User: The target is 50S ribosomal protein L7ae from Eubacteriales.

Target sequence: MLNKEKAASLLGLAMKAGQVVSGEFSAEKTIRSGKAHLVILSEDASENTRKKFTNMAVWYKVPVTEFLPKADLGRRIGKGERSVAAVTDKNLAEAIKKQLGIQTEA

Starting minibinder sequence: SSEEESESETEEERRRRRRRKRRMVRITLQSARELSREEIRRFRREHGGGGSSEERRRLVRDVRSLVEDHLEIARKILAD

The two are predicted to dock like this:
Amino acid sequence: MLNKEKAASLLGLAMKAGQVVSGEFSAEKTIRSGKAHLVILSEDASENTRKKFTNMAVWYKVPVTEFLPKADLGRRIGKGERSVAAVTDKNLAEAIKKQLGIQTEA
Amino acid sequence: SSEEESESETEEERRRRRRRKRRMVRITLQSARELSREEIRRFRREHGGGGSSEERRRLVRDVRSLVEDHLEIARKILAD
């Protein structure tokens, strides 16, 4: 199984576990409150959304990555199209990061 | 209103945390099971019910790897 497919499956697992929020309002609230452990931007997010959430994630020191088209991101979490999601469990966030090859600089 | 510092986390809170961990572990292991079945189904579709010895060994390695990854996740959840 490809690493991207493994990461997408882990995202679905995280949603089943109640550890994913999605959409700009919910993701922003979650990042600003310190509950986000990984921010996922869709590969086709608008430039405004990409800049907003990249800047926000950097400011709050939350890892951010681009992963999946909007349709696939939404589908994996049982929603319509989604440009942004946030993972709220540290262990699941780390597992997803590992599959995507994302390393947190110490 | 007593001072129970060593019991600030009540037995009810400990039970709730244990239930949450168990649920997350159950979901994790079920995901491994579902993914394993899908890998086997995909293999059968692609090879008409059988593949070469090398293709079968690859299937076994792939299924083992995804199960091991999920077991590691479950261990980390329980240790948390």

Every structure and every effect on binding here comes from computation, not experiment.

The first step is M24I. In the binder's first helix, M24 rests against the target's Q19 and D89. What happens?

Expert: The swap is disfavored by the calculation, so the starting design remains the incumbent, the best design so far. I24 meets the target's A17, Q19 and L92, and binder R20 gains a hydrogen bond to Q19, but the contact with D89 is gone. Flexible methionine may fit this spot better than a shorter, branched side chain.

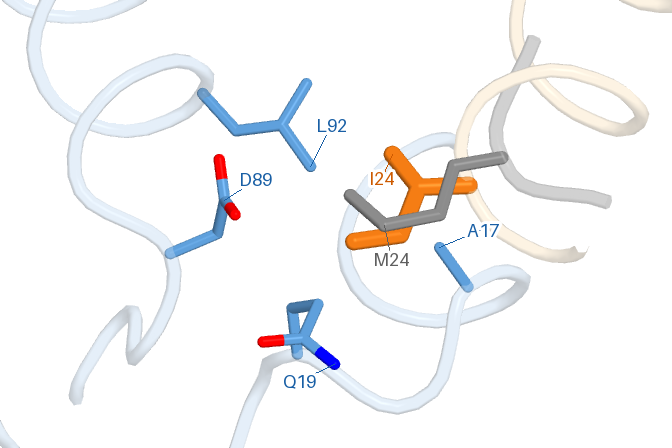
M24I beside target A17, Q19, D89 and L92, with the old side chain in gray, the new one in orange and target residues in blue. Each close-up shows one of several predicted models, with close polar atoms joined by dashes; some don't hold up in repeat predictions, and the text doesn't count them.

User: What about S65E, in the second helix? The serine only grazes the target's K6.

Expert: This is a predicted gain, and the S65E design becomes the incumbent. E65 forms a salt bridge with K6. Glutamate probably helps by offering the lysine both a longer reach and an opposite charge.

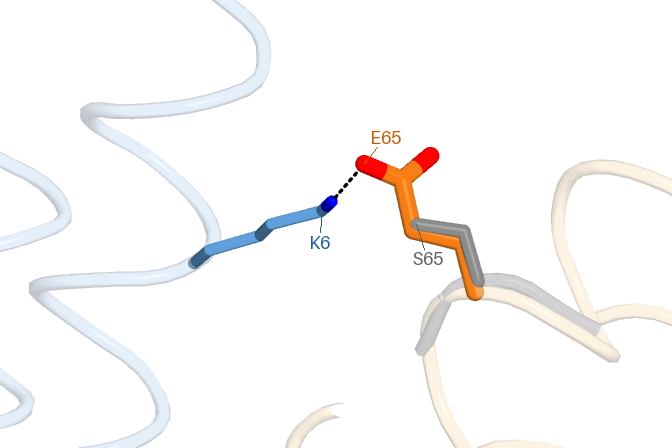
S65E with the target's K6.

User: In the same helix, I73 sits against the target's A95. How does I73V fare?

Expert: It is predicted to be strongly deleterious and is dropped. The variant has no reliable placement on the target, so its contacts cannot be read. Valine is one carbon smaller, and with only a small alanine opposite, the binder may need isoleucine's full length to close the gap.

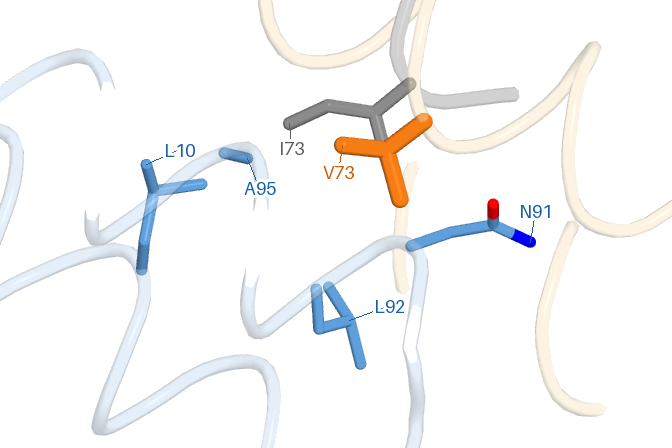
I73V among target L10, N91, L92 and A95.

User: D80, in the loop at the binder's end, hydrogen-bonds to the target's N91. What does D80Q do?

Expert: It brings a large predicted loss, and D80 stays. No trustworthy bound arrangement emerges. Glutamine can also form hydrogen bonds, so aspartate's charge or shorter length may be what matters. In the starting model, D80 also pairs with the target's K90, which fits a role for charge.

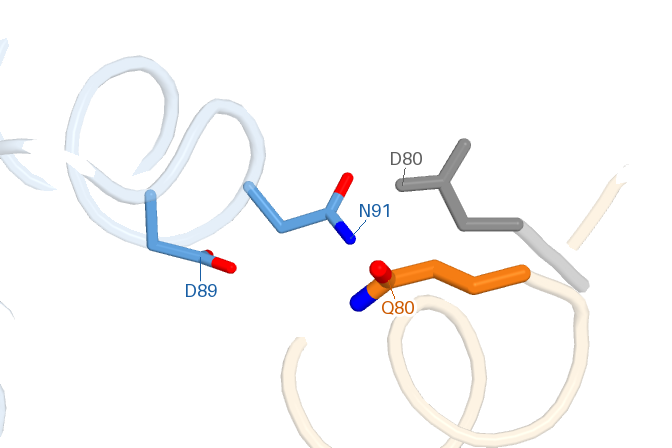
D80Q near the target's D89 and N91.

User: And D80L, which puts leucine in place of that same partner of target N91?

Expert: The calculation strongly disfavors it, leaving the incumbent unchanged. Again the binder's position is uncertain. Leucine resembles aspartate in shape, but its side chain has no charge and cannot hydrogen-bond. Together, the two swaps suggest that neither shape nor polarity alone is enough here.

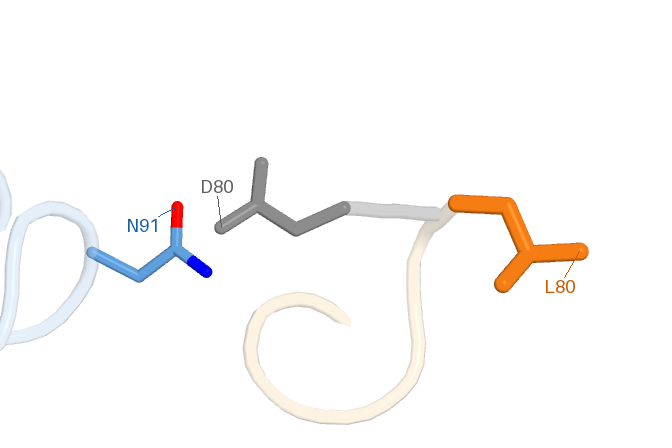
D80L with the target's N91.

User: Back in the first helix, I27 lies against the target's L13, K16 and A17. What comes of I27V?

Expert: It is predicted to be neutral, and the incumbent keeps I27. Valine still meets K16 and A17, though it no longer reaches L13. The remaining packing appears sufficient, so the same trimming that is so costly at position 73 is tolerated here.

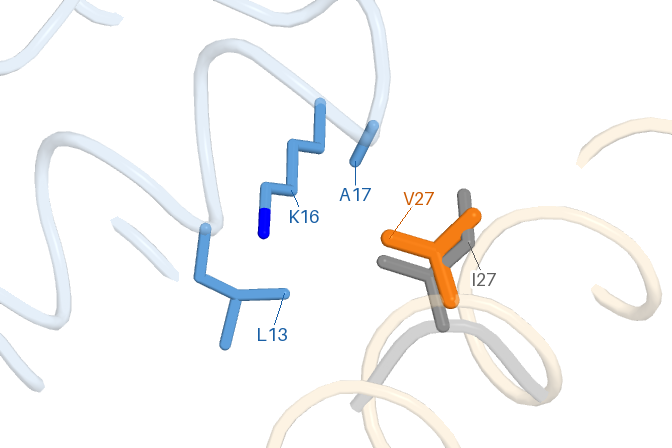
I27V alongside target L13, K16 and A17.

User: In the incumbent, D69 of the second helix only brushes the target's K6 and Q99. How does D69N turn out?

Expert: It is computed to be unfavorable and is not kept. N69 retains just a faint contact with Q99. Because the swap removes a charge while preserving size, attraction to K6 may count even without close contact. D69 does form a salt bridge with that lysine in the starting model.

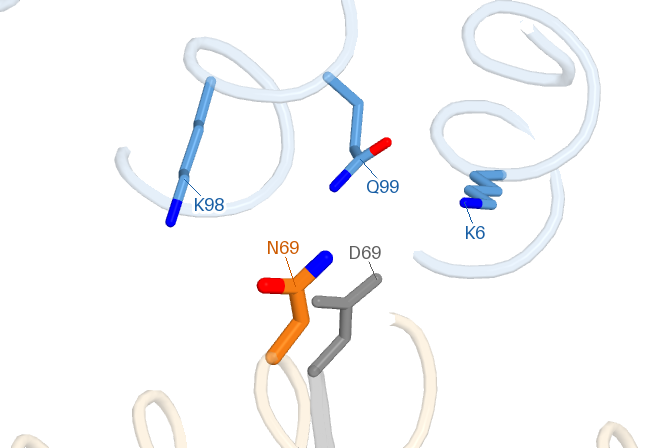
D69N with target K6, K98 and Q99.

User: What if M24G removes the side chain that leans on the target's Q19 and D89?

Expert: A large predicted loss follows, so methionine stays. The calculation finds no dependable way to seat this variant. Glycine offers no side chain for packing and tends to destabilize helices, and either effect could contribute.

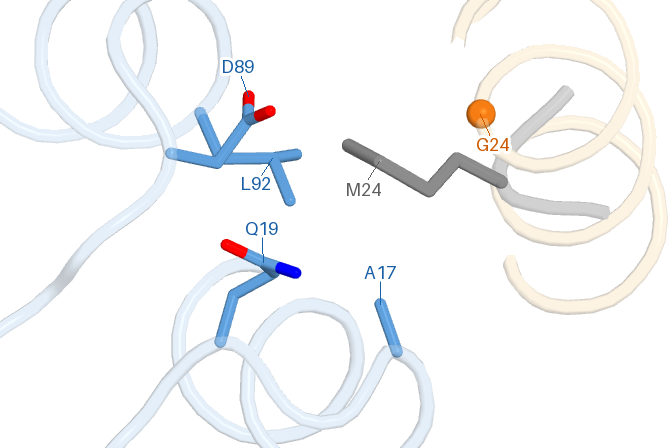
M24G amid target A17, Q19, D89 and L92.

User: T28, in the first helix, touches the target's L13. What is the verdict on T28Y?

Expert: It is strongly disfavored by the calculation, and T28 is retained. The modelled complex is too uncertain to show where the tyrosine goes. Its ring may simply be too bulky for the space that threonine occupies beside L13.

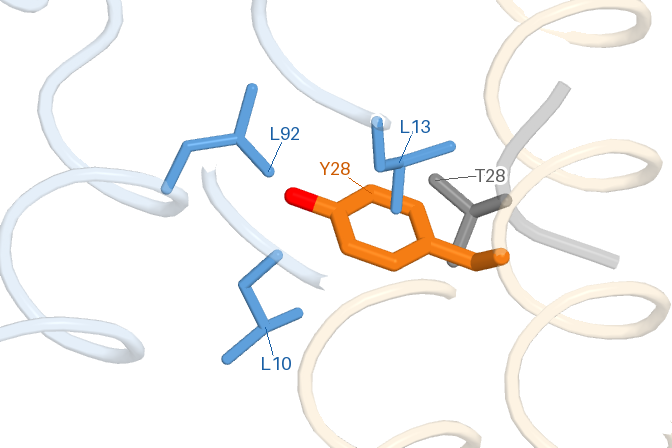
T28Y near the target's L10, L13 and L92.

User: R42E reverses a charge in the first helix, at a residue with no lasting target contact. Does it matter?

Expert: Yes, it is computed to be highly unfavorable, and the incumbent stands. The variant has no convincing bound position, and the interface contacts do not explain why.

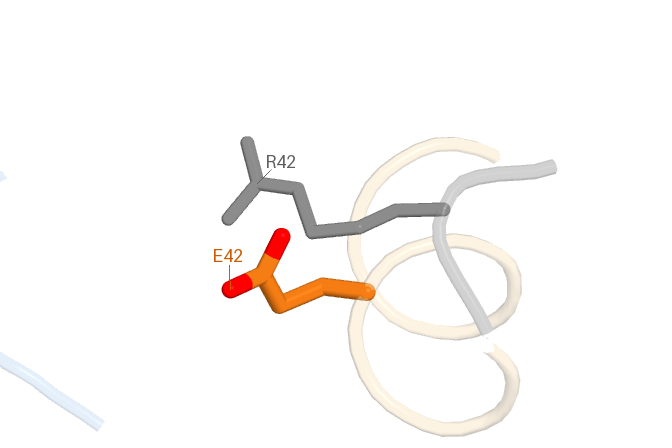
R42E, with no target residue close enough to be drawn.

User: S31, also in the first helix, rests on the target's L13. What about S31H?

Expert: The result is a large predicted gain, and the new incumbent carries both S31H and S65E. H31 keeps the packing against L13 and adds hydrogen bonds to the target's S9, including its backbone, and to K16. Histidine probably suits the site because its ring can lie against leucine while its nitrogens reach polar partners too distant for serine.

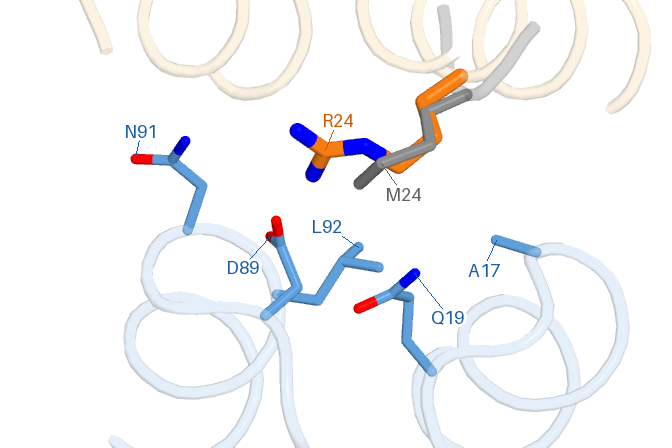
M24R, from the step preceding S31H, laid onto the earlier design's pose near target A17, Q19, D89, N91 and L92.

User: Just before S31H comes the step M24R, made on the incumbent that carries only S65E, where M24 contacts the target's Q19 and D89. How does it compare with that design?

Expert: It is predicted to be strongly deleterious, so it is not carried into the S31H step. Arginine could in principle pair with D89, but no reliable complex forms in the calculation. A bulky charged group may be a poor substitute for methionine's packing.

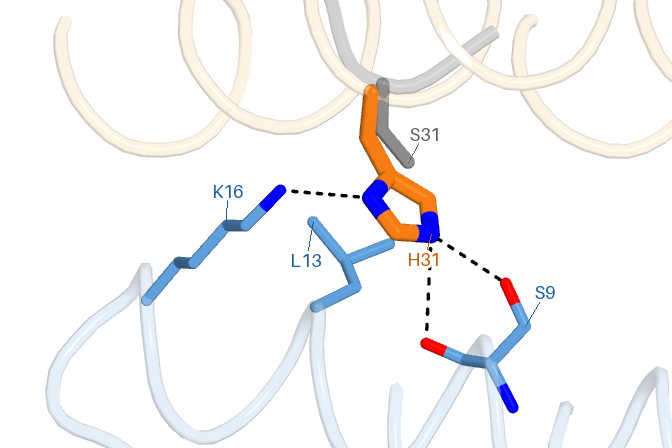
S31H with the target's S9, L13 and K16.

User: With S31H and S65E in place, what does E39M do? E39 lies in the first helix and has no persistent contact with the target.

Expert: The prediction is essentially unchanged, so E39 stays. M39 does not engage the target either, which is the likely reason the swap makes little difference.

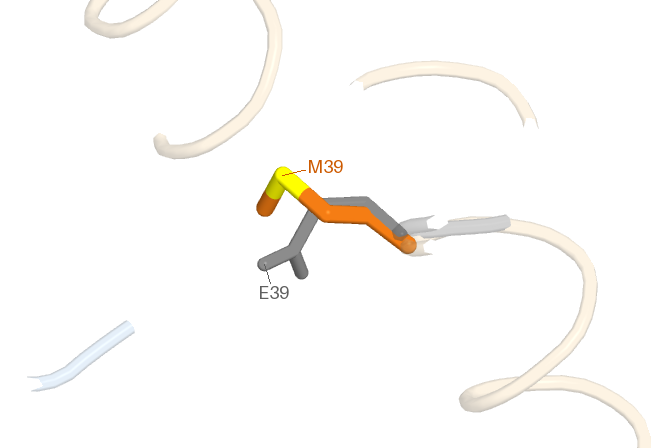
E39M, with no target residue near enough to show.

User: H70, in the second helix, lightly touches the target's L10 and L13. How does H70I fare?

Expert: It gives a predicted loss and is set aside. I70 makes no consistent contact with the target, and binder H31 loses its hydrogen bond to target K16. H70 may help position H31, which would explain why a more hydrophobic side chain does not help despite the nearby leucines.

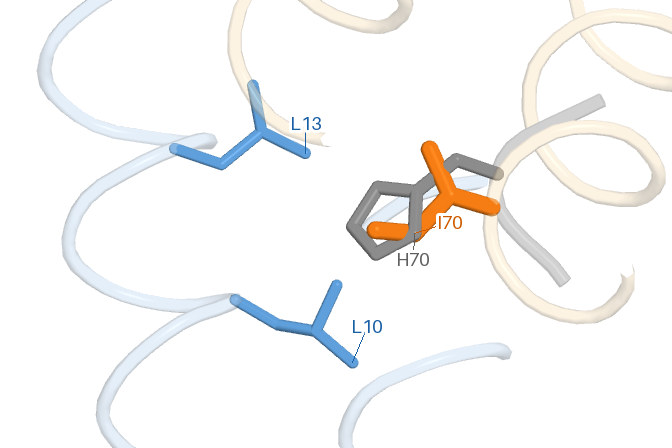
H70I beside the target's L10 and L13.

User: E3, near the start of the first helix, has no regular partner on the target. What comes of E3S?

Expert: It is computed to be neutral, and the incumbent is kept. S3 also lacks a target partner, so this position seems to contribute little to the interface.

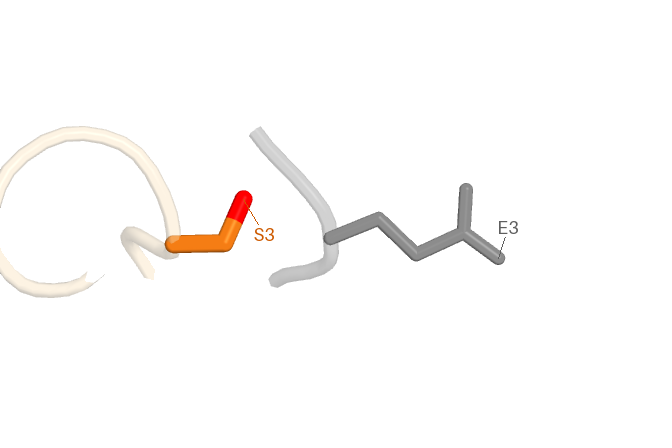
E3S, with the old binder laid onto the new pose and no target residue close enough to be drawn.

User: What about M24R now that the incumbent carries H31? M24 still sits against the target's Q19 and D89.

Expert: The swap is disfavored by the calculation, and M24 remains. This time the binder can be placed: R24 lies against Q19 and forms a salt bridge with D89. H31 may anchor the complex enough to soften the loss, but the new ion pair apparently does not make up for replacing methionine.

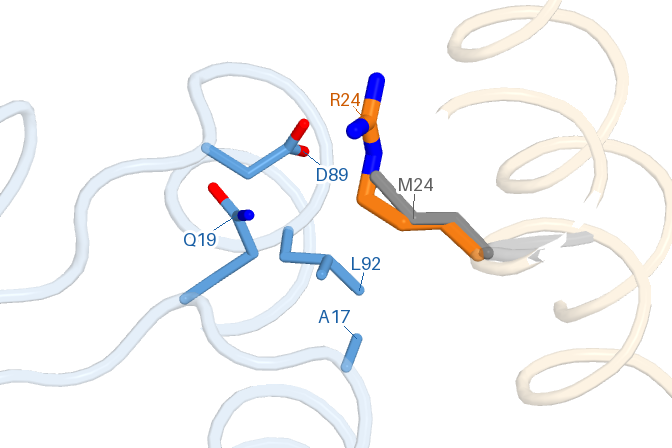
M24R among target A17, Q19, D89 and L92.

User: Which design is best overall?

Expert: It is the design carrying S31H and S65E, a large predicted gain over the start, with a confidently modelled interface.

Final sequence: SSEEESESETEEERRRRRRRKRRMVRITLQHARELSREEIRRFRREHGGGGSSEERRRLVRDVRELVEDHLEIARKILAD

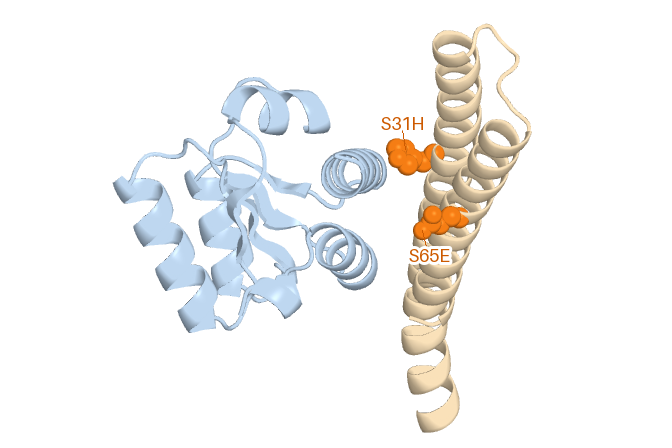
The whole final complex, with the target in pale blue, the binder in pale orange and the side chains that differ from the start as orange spheres.

User: What does this target want from a binder?

Expert: The predictions favor a first helix that combines packing with well-placed polar groups. Histidine at binder position 31 covers target L13 while hydrogen-bonding to S9 and K16. Around it, binder T28 meets L13, E34 pairs with K16, and R20 hydrogen-bonds to target Q19. Position 27 accepts isoleucine or valine, while position 24 prefers methionine, against target Q19 and D89, to isoleucine, glycine or arginine.

On the second helix, they favor isoleucine at 73 against target A95 and histidine at 70, with binder K76 and I77 resting on target N91. Acidic side chains are preferred at 65 and 69, near target K6, although neither is a steady contact in the final model. Aspartate is preferred at 80, where it engages target K90 and N91.

The predictions argue against shortening I73, putting a large ring at 28, neutralizing D69 or D80, and reversing the charge of R42, even though that residue has no steady contact with the target.